Student: The target is the sulfur carrier protein ThiS: MRIQLNGEPYELPDGQNVAHLLERLELVGRRVAVELNLDIVPRSQHAATALKDGDQVEVVHAIGGG

The starting antibody Fv, numbered sequentially along each chain, is: VH: EVQLVQSGAEVKKPGSSVKVSCKASGGIFLDLLLSWVRQAPGQGLEWMGGIDVKYGETNYAQKFQGRVTITADESTSTAYMELSSLRSEDTAVYYCARLSDDDPYLMDSWGQGTLVTVSS VL: NFMLTQPHSVSESPGKTVTISCTRSSGGSRIKAFYWYQQRPGSAPTTVIYRKDVRFSGVPDRFSGSIDSSSNSASLTISGLKTEDEADYYCQSFDTSVISIVFGGGTKLTVL

Tutor: All structures and binding changes here are computed predictions, not experimental observations.

Student: With H: and L: marking the heavy and light chains, and target residues unprefixed, what do L:K32F and L:I99T do?

Tutor: The score is about level, so the parent sequence stays. In CDR-L1, phenylalanine keeps the backbone hydrogen bond to E35 but loses lysine's packing against E35 and L38. In CDR-L3, threonine gives up packing on H61 and I63. These losses leave the tie unexplained.

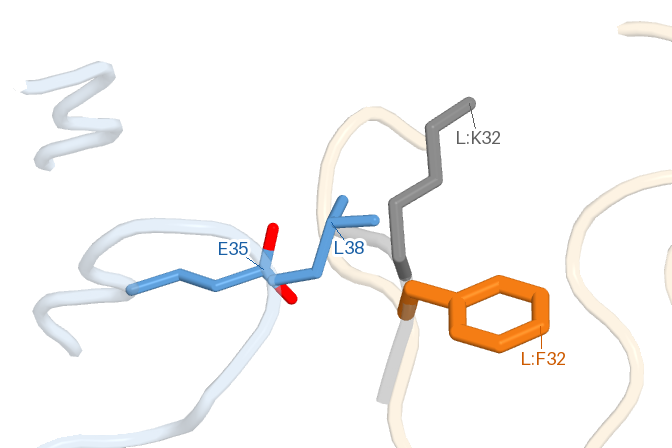
L:K32F beside E35 and L38, with the old side chain gray, the new one orange and target residues blue. The close-ups each come from a single predicted structure, whose polar contacts are dashed; the text counts only contacts that most of the models share.

Student: What about L:I31H with L:Y35M?

Tutor: This mutant comes out ahead in the prediction and becomes the parent sequence. Within CDR-L1, histidine retains contact with E35 and I40 but not V60, and methionine loses tyrosine's faint touch on I40. Elsewhere, H:E57 gains a hydrogen bond to the G65 backbone. A shifted fit may explain the gain, but neither mutation is isolated.

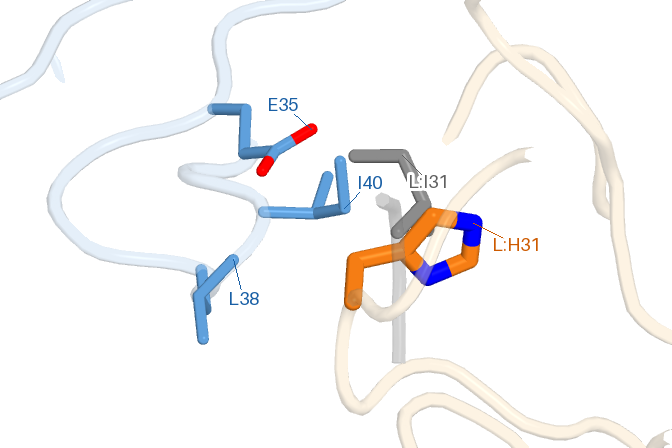
L:I31H near E35, L38 and I40, with the old binder overlaid on the new pose.

Student: How do H:L32R, H:E57F, H:N59F and L:K32I fare?

Tutor: They are inferior by the score. The CDR-H2 phenylalanines lie against the target's tail but sacrifice a salt bridge to R30 and hydrogen bonds to the G64 and G65 backbone. L:I32 also loses a backbone bond to L38. The glycine-rich tail offers mostly backbone, which probably suits polar partners.

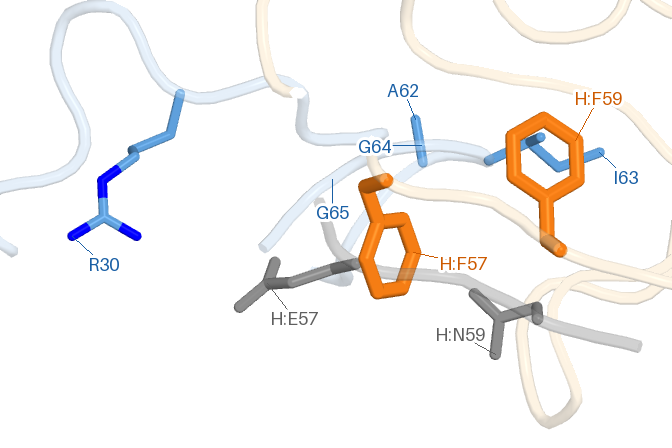
H:E57F and H:N59F with R30 and A62 through G65.

Student: And H:L99Q with H:D102S, in CDR-H3?

Tutor: That pair falls far behind in the prediction. Glutamine still contacts I63, though it puts a polar group against a hydrophobic side chain. Serine keeps the backbone pairing with R43 but loses aspartate's other hydrogen bonds to R43 and S44. Either change could be costly.

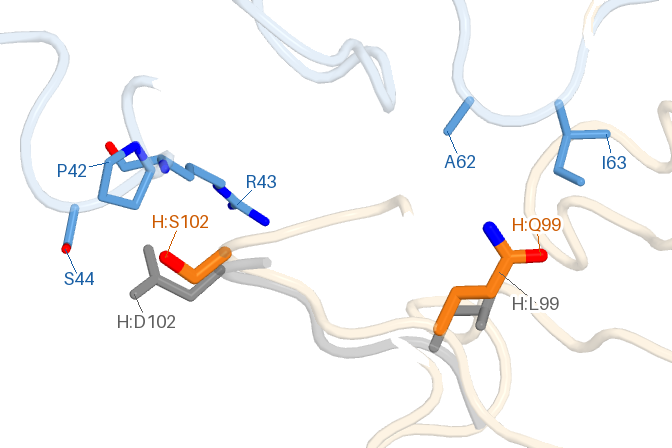
H:D102S and H:L99Q with P42, R43, S44, A62 and I63.

Student: What happens with H:E57F, H:L99F, H:P104M and H:Y105N?

Tutor: By the score, this mutant is far inferior. H:F57 again forfeits the bonds to R30 and G65. Asparagine at H:105 loses tyrosine's packing on A33 and A62 and its bond to the A62 backbone. H:F99 still meets I63 and H:M104 reaches R31 and V32, apparently without compensating.

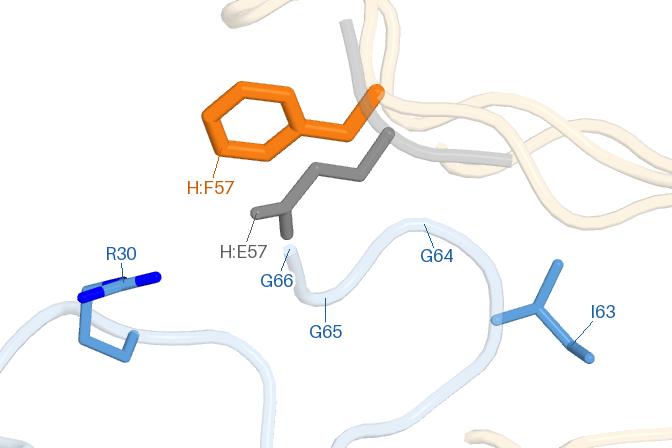
H:E57F with R30 and I63 through G66.

Student: What do H:D102E and H:Y105L give?

Tutor: They are superior by the score, and both carry forward. The longer glutamate keeps the R43 backbone pairing and the S44 hydrogen bonds while adding packing against P42. Leucine preserves contact with A33 and A62, though without tyrosine's hydrogen bond. Glutamate's reach may help, but the mutations come together.

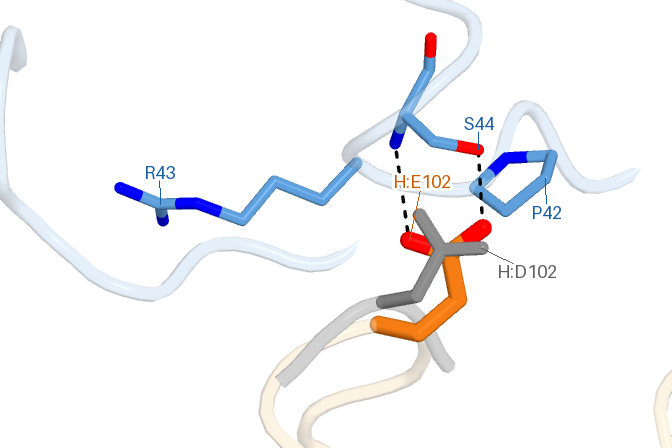
H:D102E beside P42, R43 and S44.

Student: How about H:L105Y, L:M35Y, L:I99R and L:I101F?

Tutor: The prediction puts this mutant ahead, making it the parent sequence. Both starting tyrosines return: H:Y105 adds I40 packing and a hydrogen bond to E35, while L:Y35 only grazes I40. L:R99 replaces faint contacts with hydrogen bonds to the H61 and G64 backbone, and L:F101 keeps contact with A62. Arginine suits exposed carbonyls, which may contribute to the shared gain.

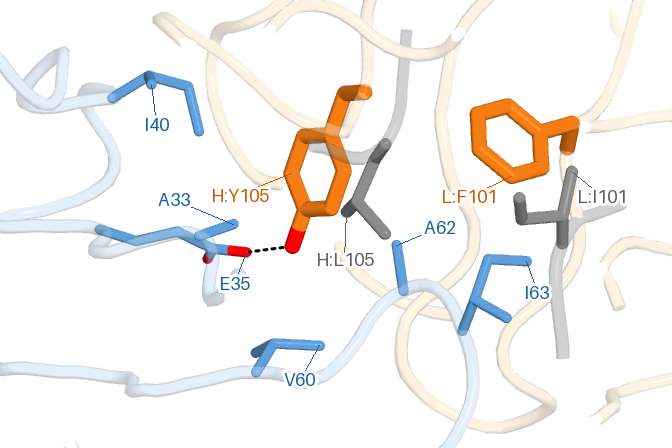
H:L105Y and L:I101F with A33, E35, I40 and A62.

Student: What follows from H:D52P, H:N59D, H:D103S and L:T96N?

Tutor: They come out far behind in the prediction. H:D59 keeps the bond to G64 but loses the one to A62, perhaps because aspartate lacks asparagine's donor group. L:N96 trades V60 packing for a bond to E35. H:52 and H:103 remain marginal contacts, although proline could distort CDR-H2.

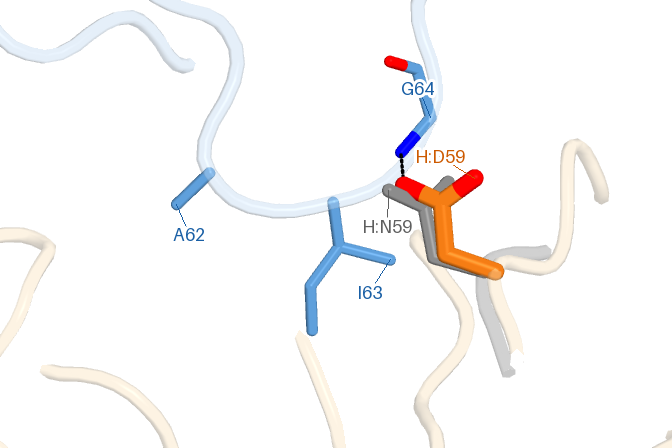
H:N59D beside A62, I63 and G64.

Student: And H:I51V with H:Y55W?

Tutor: The score hardly moves, and the parent sequence stands. In CDR-H2, valine brushes I63 just as isoleucine does, and tryptophan takes over tyrosine's contact with R30. Either aromatic face seems adequate against that arginine.

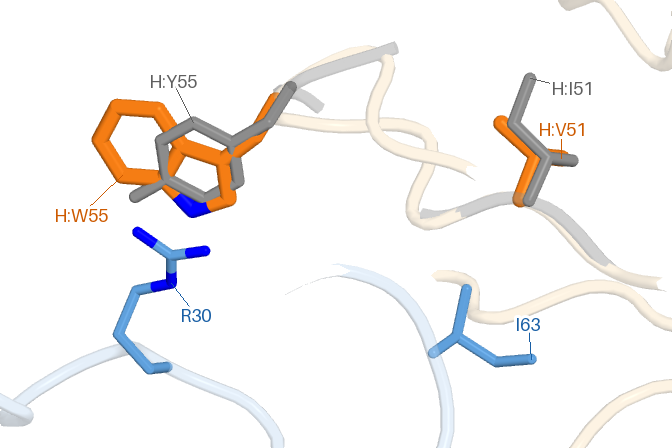
H:Y55W and H:I51V with R30 and I63.

Student: What of H:Y55F, H:D101L, H:Y105D and L:Y35F?

Tutor: This combination is greatly inferior by the score. H:L101 touches R31 but cannot replace the salt bridge. H:D105 loses the ring's packing and its E35 bond, and placing an acid near E35 is probably unfavorable. H:F55 keeps R30 contact, and L:F35 settles against I40.

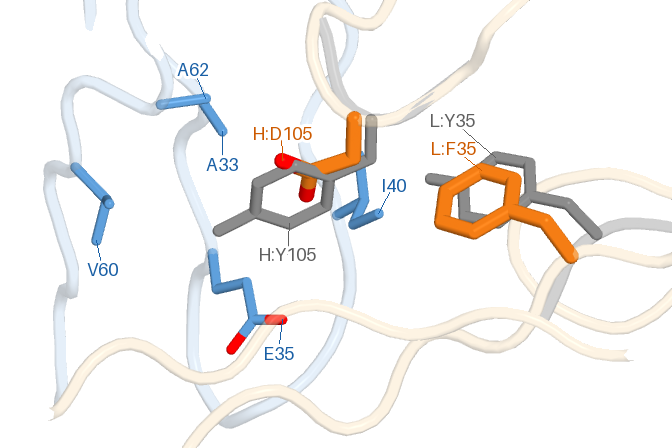
H:Y105D and L:Y35F with A33, E35, I40 and A62.

Student: Where do H:D52E, H:E102G, H:Y105N and L:K32N land?

Tutor: Far behind the parent sequence in the prediction. Glycine at H:102 retains only the R43 backbone pairing, H:N105 scarcely reaches tyrosine's hydrophobic patch, and L:N32 loses a salt bridge to D39. H:E52 gains a salt bridge to R30, which appears too little to offset all that.

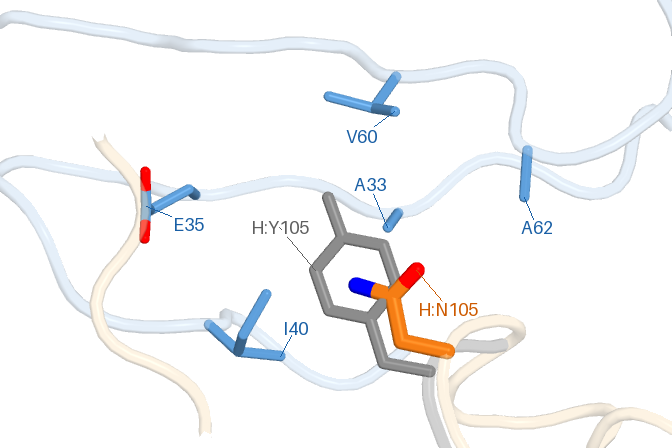
H:Y105N with A33, E35, I40, V60 and A62.

Student: What about H:L33W and L:R51Y?

Tutor: The score ranks them inferior. Tryptophan in CDR-H1 contacts R31 as leucine does. Tyrosine in CDR-L2 keeps I40 and bonds to its backbone but loses P42. Contacts from H:P104 to V32 and from L:F101 to A62 also disappear, suggesting that the new rings disturb the wider fit.

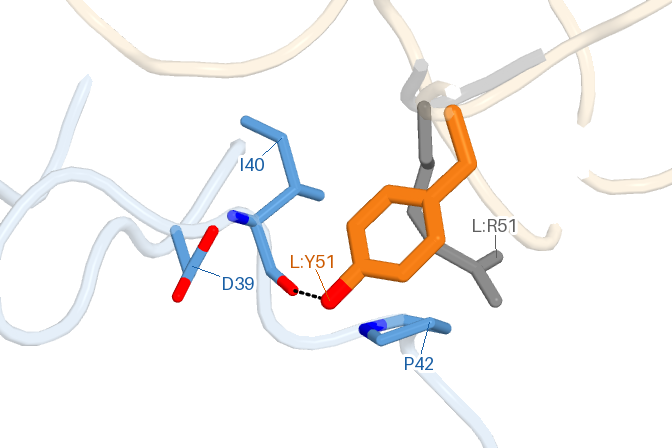
L:R51Y beside D39, I40 and P42.

Student: And H:D101E with L:R51S?

Tutor: They roughly tie with the parent sequence in the prediction and are not kept. Glutamate rests against R31 without the salt bridge, while serine loses P42 and only skims I40. The contacts do not explain the tie, but neither original interaction looks indispensable.

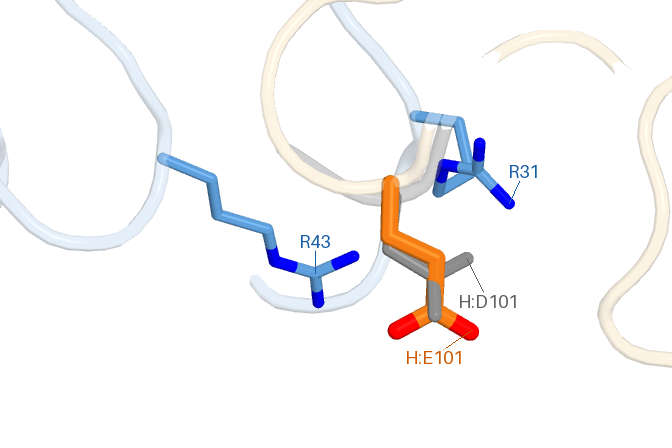
H:D101E with R31 and R43.

Student: How do H:G50A, H:E102R, H:D103G and L:F94Y compare?

Tutor: They are far inferior by the score. Arginine at H:102 loses every steady contact with P42, R43 and S44, plausibly because a positive charge suits the R43 neighborhood poorly. H:G103 loses a faint I40 contact and may loosen the loop. H:A50 gains I63 packing, and L:Y94 exchanges A62 packing for a bond to its backbone.

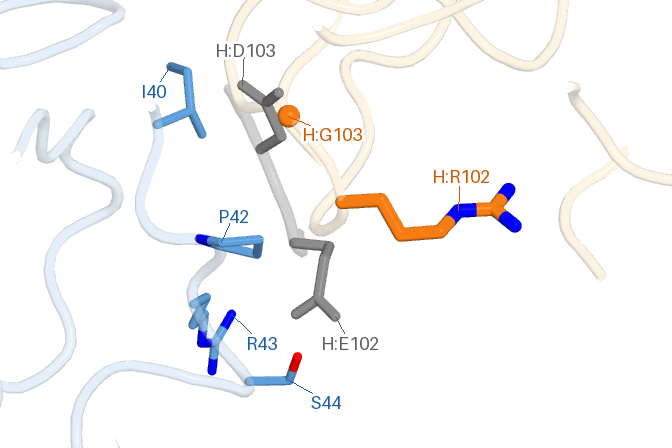
H:E102R and H:D103G with I40, P42, R43 and S44.

Student: What do H:P104L and L:K32W do?

Tutor: The prediction is essentially unchanged, so the parent sequence remains. Leucine covers V32 and A33 like proline and adds R31. Tryptophan keeps the backbone pairing with L38 but loses packing there and the D39 salt bridge. Lysine's side chain therefore seems replaceable, unless the two effects cancel.

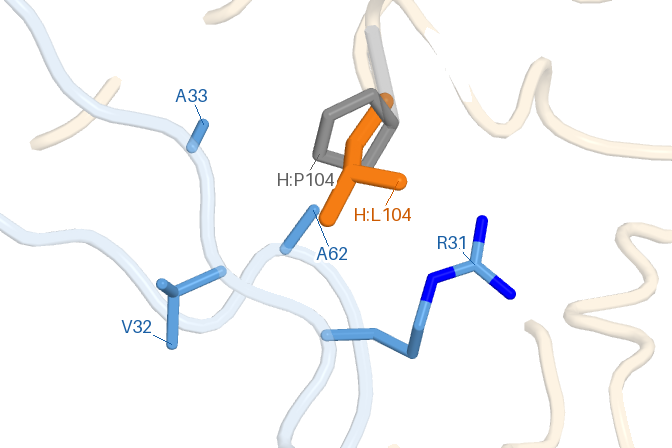
H:P104L with R31, V32, A33 and A62.

Student: What about H:D103F with L:F94I?

Tutor: This mutant trails far behind in the prediction. H:F103 gains contact with P42, but L:I94 loses the ring's packing on A62. H:E57 and H:N59 also lose their bonds to G65 and G64, so the target's tail may be seated differently.

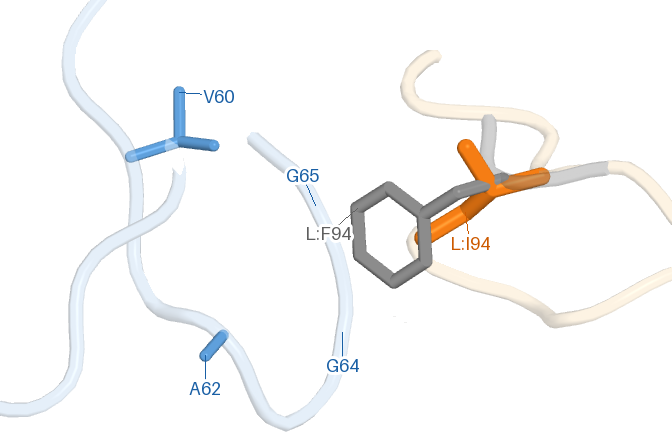
L:F94I with V60, A62, G64 and G65.

Student: And L:T96I with L:R99W, in CDR-L3?

Tutor: By the score, they are inferior by a wide margin. Isoleucine has only a glancing contact with V60, where threonine packs. Tryptophan keeps the H61 bond and lies against A62 and I63, but loses the G64 bond. H:E57 and H:N59 again lose bonds to the tail, and added hydrophobic contact seems a poor substitute.

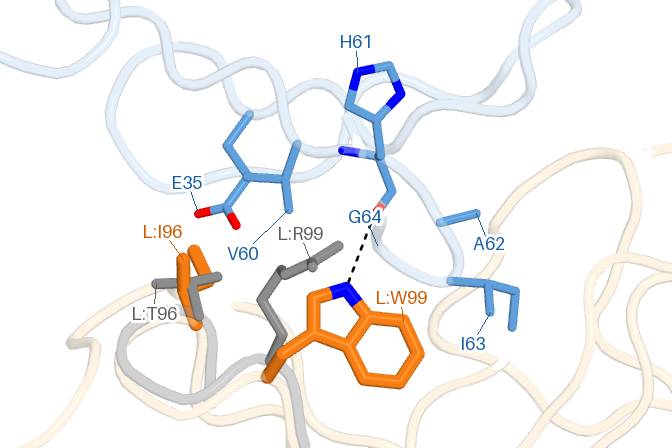
L:R99W and L:T96I with E35 and V60 through G64.

Student: What results from H:E102D and H:Y105L?

Tutor: The pair comes out behind in the prediction. Aspartate still engages P42, R43 and S44, though it loses S44 packing. Leucine keeps only A33, giving up I40, A62 and the E35 bond. Losing tyrosine may matter, but leucine also appears in an earlier improved mutant, so the blame is uncertain.

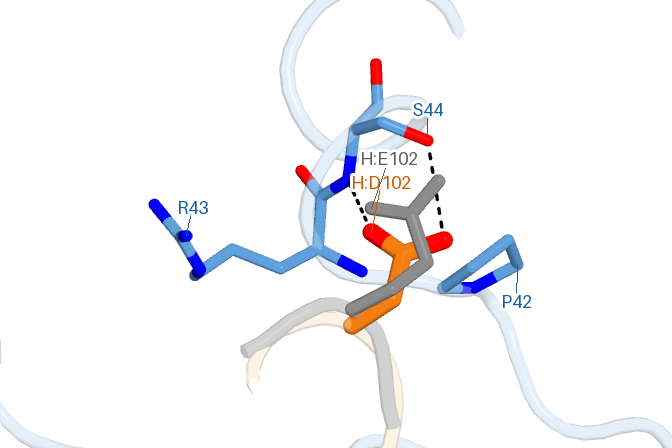
H:E102D beside P42, R43 and S44.

Student: Which sequence is best overall?

Tutor: The one carrying H:D102E, L:I31H, L:I99R and L:I101F. It is far superior to the start by the score, and its interface is modelled with confidence: VH: EVQLVQSGAEVKKPGSSVKVSCKASGGIFLDLLLSWVRQAPGQGLEWMGGIDVKYGETNYAQKFQGRVTITADESTSTAYMELSSLRSEDTAVYYCARLSDEDPYLMDSWGQGTLVTVSS VL: NFMLTQPHSVSESPGKTVTISCTRSSGGSRHKAFYWYQQRPGSAPTTVIYRKDVRFSGVPDRFSGSIDSSSNSASLTISGLKTEDEADYYCQSFDTSVRSFVFGGGTKLTVL

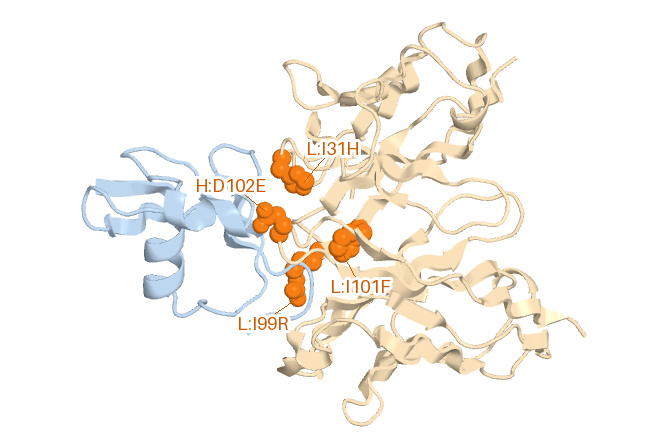
The final complex, with the target pale blue, the binder pale orange and side chains that differ from the start as orange spheres.

Student: What does this target want from a binder?

Tutor: The predictions favor an acid at H:102, probably glutamate, against P42, R43 and S44. They favor a large hydrophobic side chain at H:105, where tyrosine covers A33, I40 and A62 and bonds to E35. Along the tail, they favor hydrogen-bonding partners at H:E57, H:N59 and L:R99, supported by nonpolar packing from H:L99, L:F94 and L:F101. L:H31 sits against E35, while H:55, H:104 and L:32 appear to allow some variation.

Mutants with serine, glycine or arginine at H:102, asparagine or aspartate at H:105, or aromatic rings replacing the tail's polar partners all fall behind. The predictions argue against those choices, although each comes with other mutations and its individual cost is an inference.